Mutating an antibody Fv against bacteriophage lambda head decoration protein D

The target was bacteriophage lambda head decoration protein D, from Glycomyces.

Target sequence: MKLKLDVSDVTFMVSLAPVAKEYDGKHQTDKDGSLKWTTELIALGSSEDEGASVIKVVTTGEKPNLPKGQPVSVVDLEAVPWVSKQGTLGTAYRAAAINLAKAGK

Starting Fv, numbered sequentially along each chain: VH: QVKLVESGGGVVQPGRSLRLSCEASGFTSKIKGMHWVRQAPGKGLEWVAVIWFNAGIKYYADSVKGRFTISRDNSKNTVFMQMDSLRAEDTAVYYCHRREVIDGQWVEYWGQGTLVTVSS VL: DIQMTQSPSTLSASVGDRVTITCRASQFIENKLAWYQQKPGKAPKLLIYKASTLASGVPSRFSGSGSETHFTLTISSLQPDDVATYYCQELFSLSHTFGQGTKVEIK

A model of the two together, with the target as the first chain:
Amino acid sequence: MKLKLDVSDVTFMVSLAPVAKEYDGKHQTDKDGSLKWTTELIALGSSEDEGASVIKVVTTGEKPNLPKGQPVSVVDLEAVPWVSKQGTLGTAYRAAAINLAKAGK
Amino acid sequence: QVKLVESGGGVVQPGRSLRLSCEASGFTSKIKGMHWVRQAPGKGLEWVAVIWFNAGIKYYADSVKGRFTISRDNSKNTVFMQMDSLRAEDTAVYYCHRREVIDGQWVEYWGQGTLVTVSS
Amino acid sequence: DIQMTQSPSTLSASVGDRVTITCRASQFIENKLAWYQQKPGKAPKLLIYKASTLASGVPSRFSGSGSETHFTLTISSLQPDDVATYYCQELFSLSHTFGQGTKVEIK
Repeated sequence: MKLKLDVSDVTFMVSLAPVAKEYDGKHQTDKDGSLKWTTELIALGSSEDEGASVIKVVTTGEKPNLPKGQPVSVVDLEAVPWVSKQGTLGTAYRAAAINLAKAGK
Repeated sequence: QVKLVESGGGVVQPGRSLRLSCEASGFTSKIKGMHWVRQAPGKGLEWVAVIWFNAGIKYYADSVKGRFTISRDNSKNTVFMQMDSLRAEDTAVYYCHRREVIDGQWVEYWGQGTLVTVSS
Repeated sequence: DIQMTQSPSTLSASVGDRVTITCRASQFIENKLAWYQQKPGKAPKLLIYKASTLASGVPSRFSGSGSETHFTLTISSLQPDDVATYYCQELFSLSHTFGQGTKVEIK
């Protein structure tokens, strides 16, 4: 089950630049053969009482150009809850895109 | 009653160090982060640093990066700022501040400020 | 770093006047902008957040508008109690940059 997330109150910043999503040494692809990339983001709510989270967000296609420390917008963020065979709970994150904030001129 | 109290300000020579403290009291839940903001005499507000406790994230203004270190005491609701290699331009009132969301609205807390004077 | 530019630096107006302060961001910050009021010797007080949301206990003569890179704070009818310095602050990045401030005075 995929959960579409409302991120209008969330600030995102790149914690680690994109890297290839790998399993057993292989660069993973989606169903269409598009390459998967993982970007680590700091996610901040609207207040400090919500704290900060570090999430890994998967995108597909071309490797995003996202330098560490840059604020970004995240398009169509989804959470996919999962349970391991040992009963451990986790959440995978996907997005349609992660974009640098457009420079004003 | 919720409040923030800064301490540790004083007069020091350039190149010396000071340690500021921000003590939080009266909060019903664990605080998860704190900011430092400074204001030079007769000047505007300048954001300095932030710490988020739950993620161990620290971030600094370029003007203080490498010289200032924000930290916390895990056993108390106290945040520190270690200020090394102080310069005259660091002279300011230093505030700690944070915000909460209460009934869907932002509520901000600011301390009274502590004065740091860096002069020969 | 995001730069925040306020205009004007100083504003002089009569009681009852409508006053407008502007704030421009050097890049897109969505609606992640706050306005503060500061009186001499006091810590800043939050007036507006998310560009247009009035903080609790703030008089309704204060309002905020704008998005992306251009924002305004409006006082519909200036009162003596509104003599203060006003700051915008971006909350889009971790740096939380303030504008340089606007001092409001009564003629």

All structures and binding changes here were predicted by a model that assessed each variant's interface, and none was measured.

The first step, VH Ala55Gly, was disfavored by the calculation. The alanine, in CDR-H2, had rested against target Ala52, and with glycine the complex could not be modelled confidently. Removing the methyl group may have cost a small hydrophobic contact and loosened the loop.

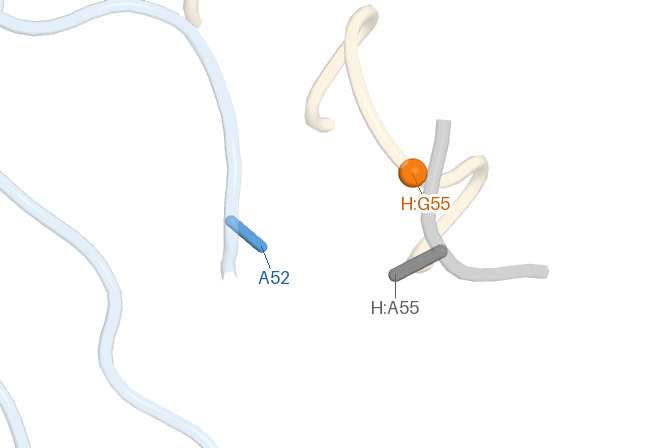
VH Ala55Gly beside target Ala52, with the old side chain in gray, the new in orange and the target in blue. Only one of the repeated predictions is pictured each time, with dashes for its possible hydrogen bonds; the text counts only contacts that most of the models share.

VH Tyr59His, also made in the starting design, left the prediction about the same and was not kept. The CDR-H2 tyrosine had lain against target Met13, whereas the smaller histidine found no steady partner. That contact apparently contributed little.

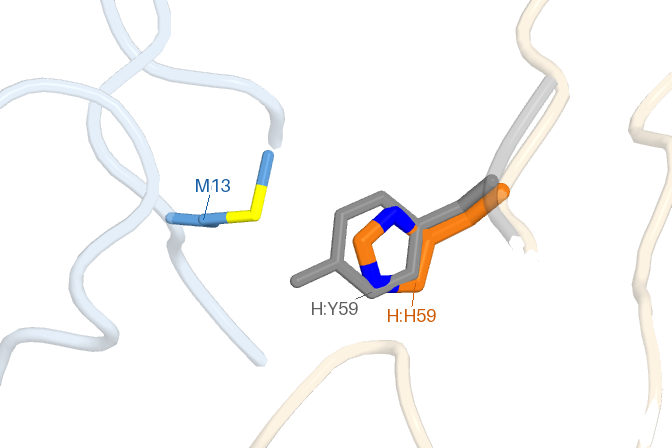
VH Tyr59His with target Met13.

The calculation disfavored the next mutation, VH Gly33Ser. This CDR-H1 glycine had only grazed target Glu48, and the variant had no reliable placement on the target. Perhaps the loop needed glycine's backbone freedom or lacked room for a side chain.

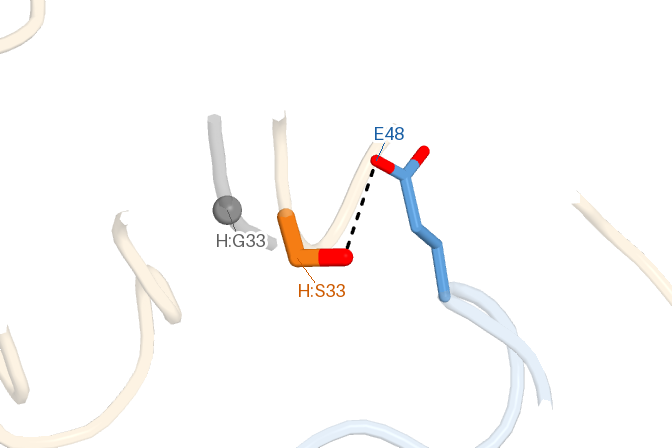
VH Gly33Ser with target Glu48.

In the fourth step, VH Asn54Ile was disfavored. The CDR-H2 asparagine had touched target Ala52 and hydrogen-bonded to its backbone. An isoleucine side chain cannot make that bond, which may be why no dependable binding arrangement emerged.

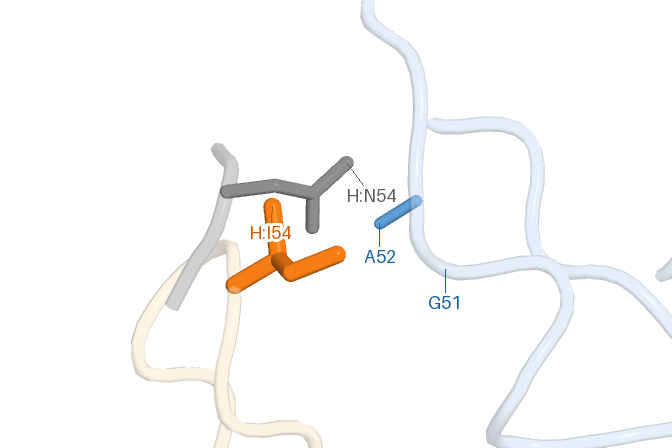
VH Asn54Ile near target Gly51 and Ala52.

VH Trp52Arg was favored by the calculation and became the working design. The CDR-H2 tryptophan had covered target Leu44, Gly51 and Ala52. Arginine still lay against Leu44, reached Glu48 and hydrogen-bonded to the target backbone at Gly45 and Ser47. Its hydrocarbon stem and positive, hydrogen-donating tip probably suited this acidic stretch better than an indole ring. Nearby, VH Lys32 and Gly33 gained backbone hydrogen bonds to target Asp49, and VH Asn54 moved its bond from target Ala52 to Asp49, while VH Ile57 left target Ile42.

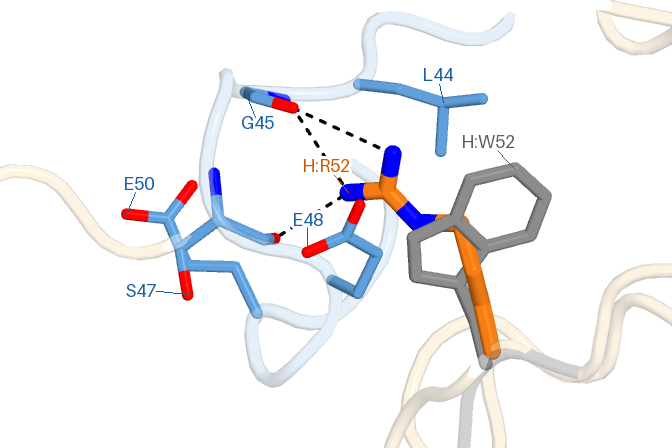
VH Trp52Arg among target Leu44, Gly45, Ser47, Glu48 and Glu50, with the old binder laid onto the new pose.

On that background, VL Leu91Pro was strongly disfavored. The CDR-L3 leucine only brushed target Thr11 in the working design, though its backbone had hydrogen-bonded there at the start. The variant could not be positioned with confidence. Proline restricts the backbone and lacks an amide hydrogen, so it may have distorted the loop.

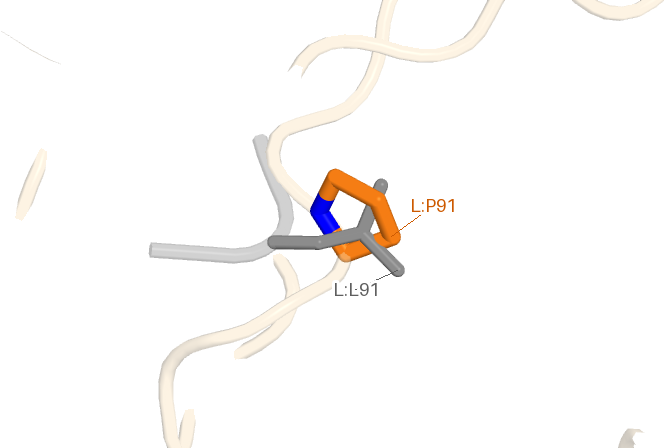
VL Leu91Pro laid onto the earlier design's pose, with no target residue close enough to draw.

The calculation was indifferent to VH Glu100Arg, which was set aside. The CDR-H3 glutamate had held a negative charge near target Asp49. Arginine removed that like-charge pairing but only skimmed target Ser47 and Asp49, and VH Gly33 lost its bond to the latter. Gain and loss may have cancelled.

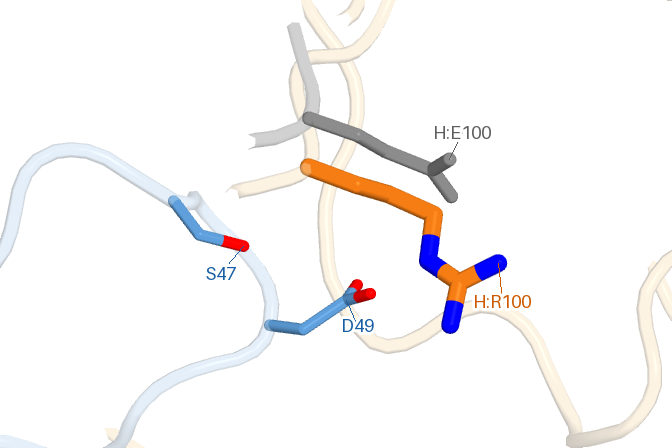
VH Glu100Arg with target Ser47 and Asp49.

The eighth step combined VH Lys30Thr and Glu100Arg with VL Asn31Ser and Leu94Met. The calculation favored the set, and all four entered the working design. This time VH Arg100 lay against target Glu48 and Asp49, forming a salt bridge with Asp49. In CDR-L3, VL Leu94 had touched only target Met13, whereas the longer, flexible methionine also reached Thr11 and Leu44.

Of the other two, VH Thr30 in CDR-H1 grazed target Glu48, where lysine had made no lasting contact, and VL position 31 in CDR-L1 had no steady partner before or after. Elsewhere, VH Asn54 regained its bond to target Ala52, while VH Lys32 and Gly33 lost their backbone bonds to target Asp49. The salt bridge and broader packing were plausible sources of the gain, but no single mutation could be credited, and VH Glu100Arg alone had been neutral.

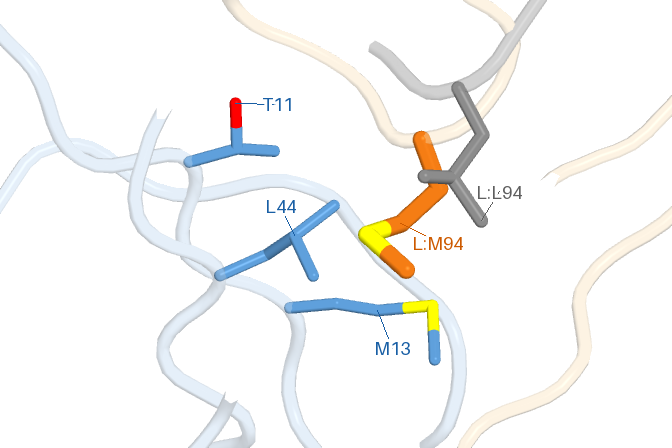
VL Leu94Met with target Thr11, Met13 and Leu44.

Next came VL Glu30Asp, which the calculation disfavored heavily. The CDR-L1 glutamate had leaned on target Ser73, and aspartate, one methylene shorter, held no steady contact. VH Arg52, Arg98 and Trp106 also lost packing against target Ala52, Glu48 and Asp9, respectively. Since the charge was unchanged, reach seemed the likelier issue.

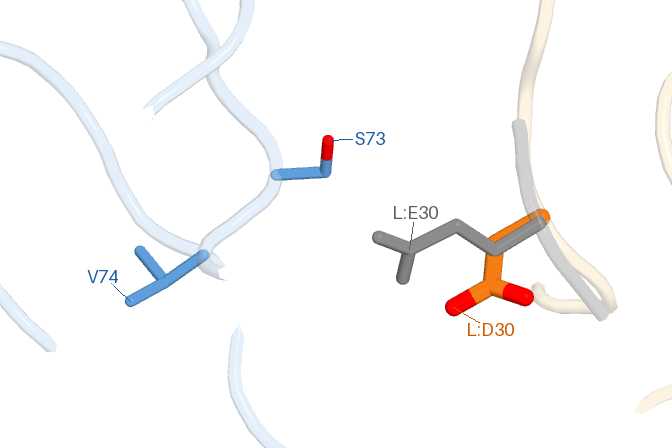
VL Glu30Asp near target Ser73 and Val74.

Together, VH Arg98Lys, VH Val101Ala, VL Phe28Gly and VL Glu30Met were strongly disfavored. In CDR-H3, VH Arg98 had made both packing and a salt bridge with target Glu48, whereas lysine paired with Asp49. VH Val101 had held target Ser47 through packing and a backbone hydrogen bond, while alanine merely brushed Ser46. VH Arg99 also lost its backbone bond to target Glu48. In CDR-L1, VL Gly28 kept the backbone pairing with target Lys102, and VL Met30 still touched target Ser73. The contacts thus pointed toward CDR-H3, although the four effects could not be separated.

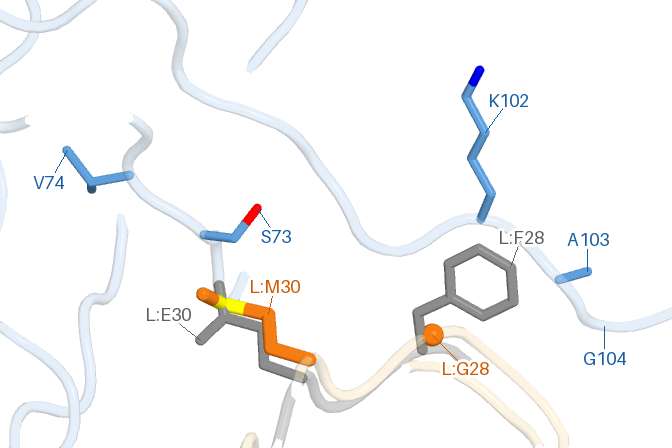
VL Phe28Gly and Glu30Met with target Ser73, Val74, Lys102, Ala103 and Gly104.

VH Val101Ser, made on the design from the eighth step, was favored and carried forward. Where valine had engaged target Ser47, serine hydrogen-bonded through its backbone to target Asp49. VH Lys32 gained a salt bridge to that aspartate and VH Arg99 settled against target Ser47, although VH Trp106 lost a hydrogen bond to target Asp9 and VL Glu30 lost its packing against target Ser73. Because serine bonded through its backbone, the benefit probably came from a resettling of the loop.

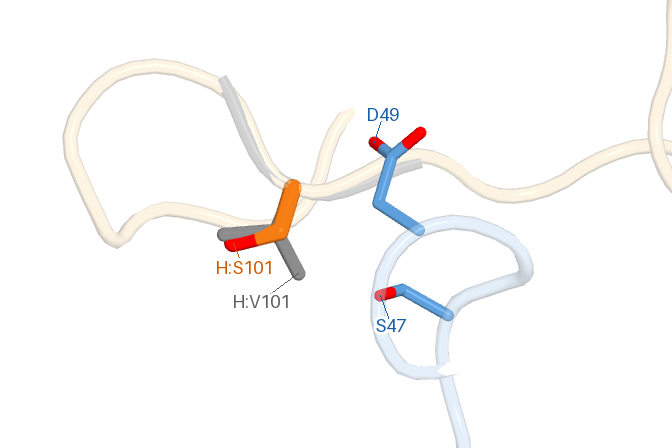
VH Val101Ser with target Ser47 and Asp49.

The calculation disfavored VL Ser93Gly by a wide margin. The CDR-L3 serine had sat against target Pro71, and glycine made only glancing contact with Pro71 and Thr11. Across the interface, VH Lys32 lost its salt bridge and VH Arg52 exchanged a backbone partner, target Gly51, for Glu50. A more flexible loop may have let the Fv shift.

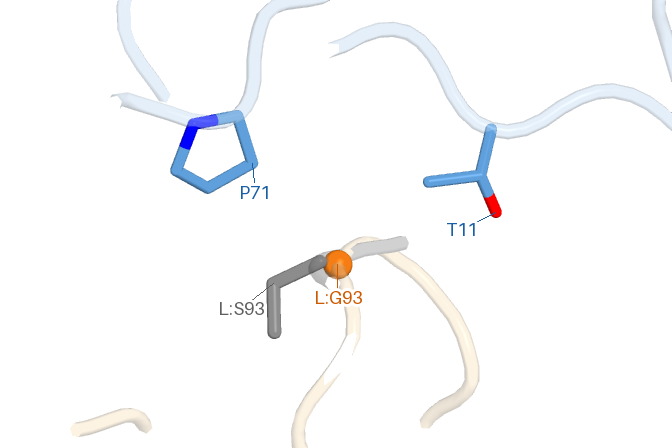
VL Ser93Gly with target Thr11 and Pro71.

VH Glu108Asp was neither favored nor disfavored, so the working design stood. Neither acid at this CDR-H3 position made steady contact with the target. The salt bridge from VH Lys32 to target Asp49 disappeared, suggesting that it was dispensable on its own.

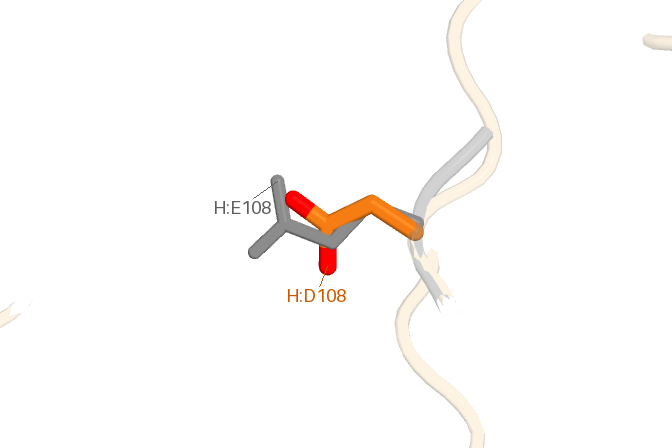
VH Glu108Asp, with no target residue close enough to draw.

VL His96Thr made little difference to the calculation and was not adopted. The CDR-L3 histidine had lightly touched target Thr11 and Leu44, and threonine had no consistent contact, so there was probably little to lose.

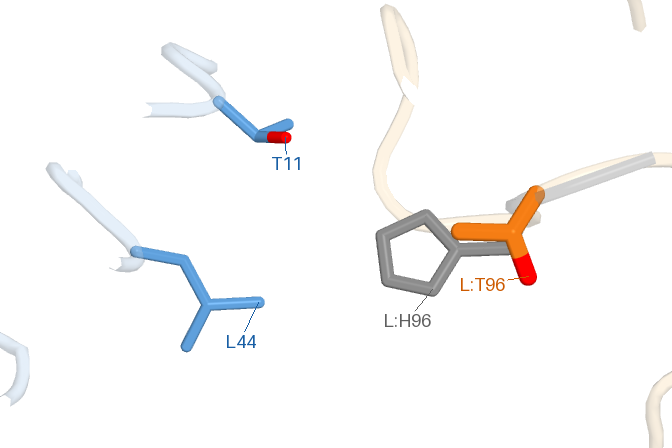
VL His96Thr with target Thr11 and Leu44.

A step combining VH Asn54Ala, Ala55Leu, Arg98Lys and Ser101Gly was sharply disfavored. VH Ala54 touched target Ala52 without asparagine's hydrogen bond, while VH Leu55 extended its position's packing from target Ala52 to Val54 as well. VH Lys98 again paired with target Asp49 instead of Glu48, and VH Gly101 gave up the bond to target Asp49 for a faint touch on Ser47. The lost polar contacts may have outweighed the added packing, but no mutation was isolated.

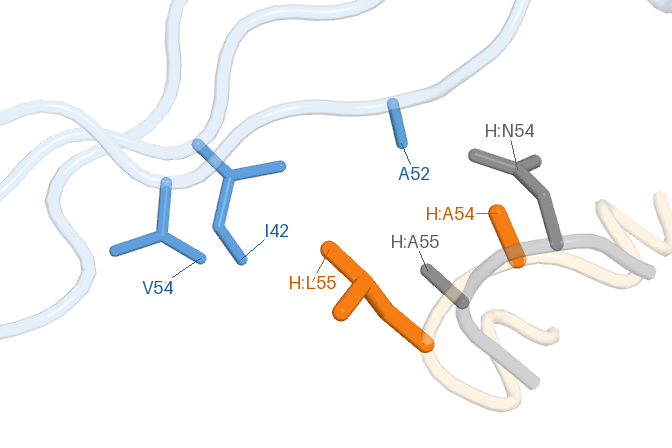
VH Ala55Leu and Asn54Ala near target Ile42, Ala52 and Val54, with the old binder laid onto the new pose.

The best design overall came from the eleventh step and carried VH Lys30Thr, Trp52Arg, Glu100Arg and Val101Ser with VL Asn31Ser and Leu94Met. The calculation strongly favored it over the start, and its interface was predicted with confidence.

Final design: VH: QVKLVESGGGVVQPGRSLRLSCEASGFTSTIKGMHWVRQAPGKGLEWVAVIRFNAGIKYYADSVKGRFTISRDNSKNTVFMQMDSLRAEDTAVYYCHRRRSIDGQWVEYWGQGTLVTVSS VL: DIQMTQSPSTLSASVGDRVTITCRASQFIESKLAWYQQKPGKAPKLLIYKASTLASGVPSRFSGSGSETHFTLTISSLQPDDVATYYCQELFSMSHTFGQGTKVEIK

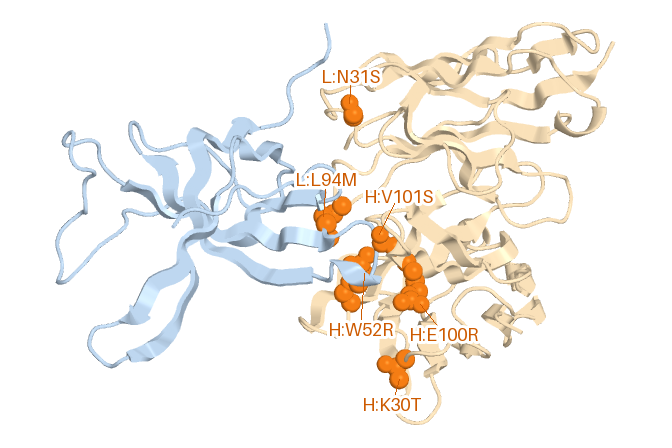
The whole final complex, with the target in pale blue, the binder in pale orange and side chains that differ from the start as orange spheres.

Against this target, the predictions favored positive charge and hydrogen bonding around the stretch from Gly45 to Ala52. VH Arg98 paired with target Glu48, VH Arg100 and Lys32 paired with target Asp49, and VH Arg52 and Asn54 bonded to the target backbone. Small residues suited the neighbouring positions: glycine at VH 33, alanine at VH 55 and serine at VH 101.

On the VL side, the favored design placed hydrophobic Met94 against target Thr11, Met13 and Leu44, and VL Phe92 and Ser93 against target Pro71. VL Glu30 was long enough to reach target Ser73, VL Lys50 paired with target Asp9, and the CDR-L1 backbone bonded to target Lys102 and Gly104. The predictions argued against proline at VL 91, glycine at VL 93 or VH 55, a shorter acid at VL 30, serine at VH 33 and isoleucine at VH 54. Lysine at VH 98 was also suspect, though it was tested only alongside other mutations.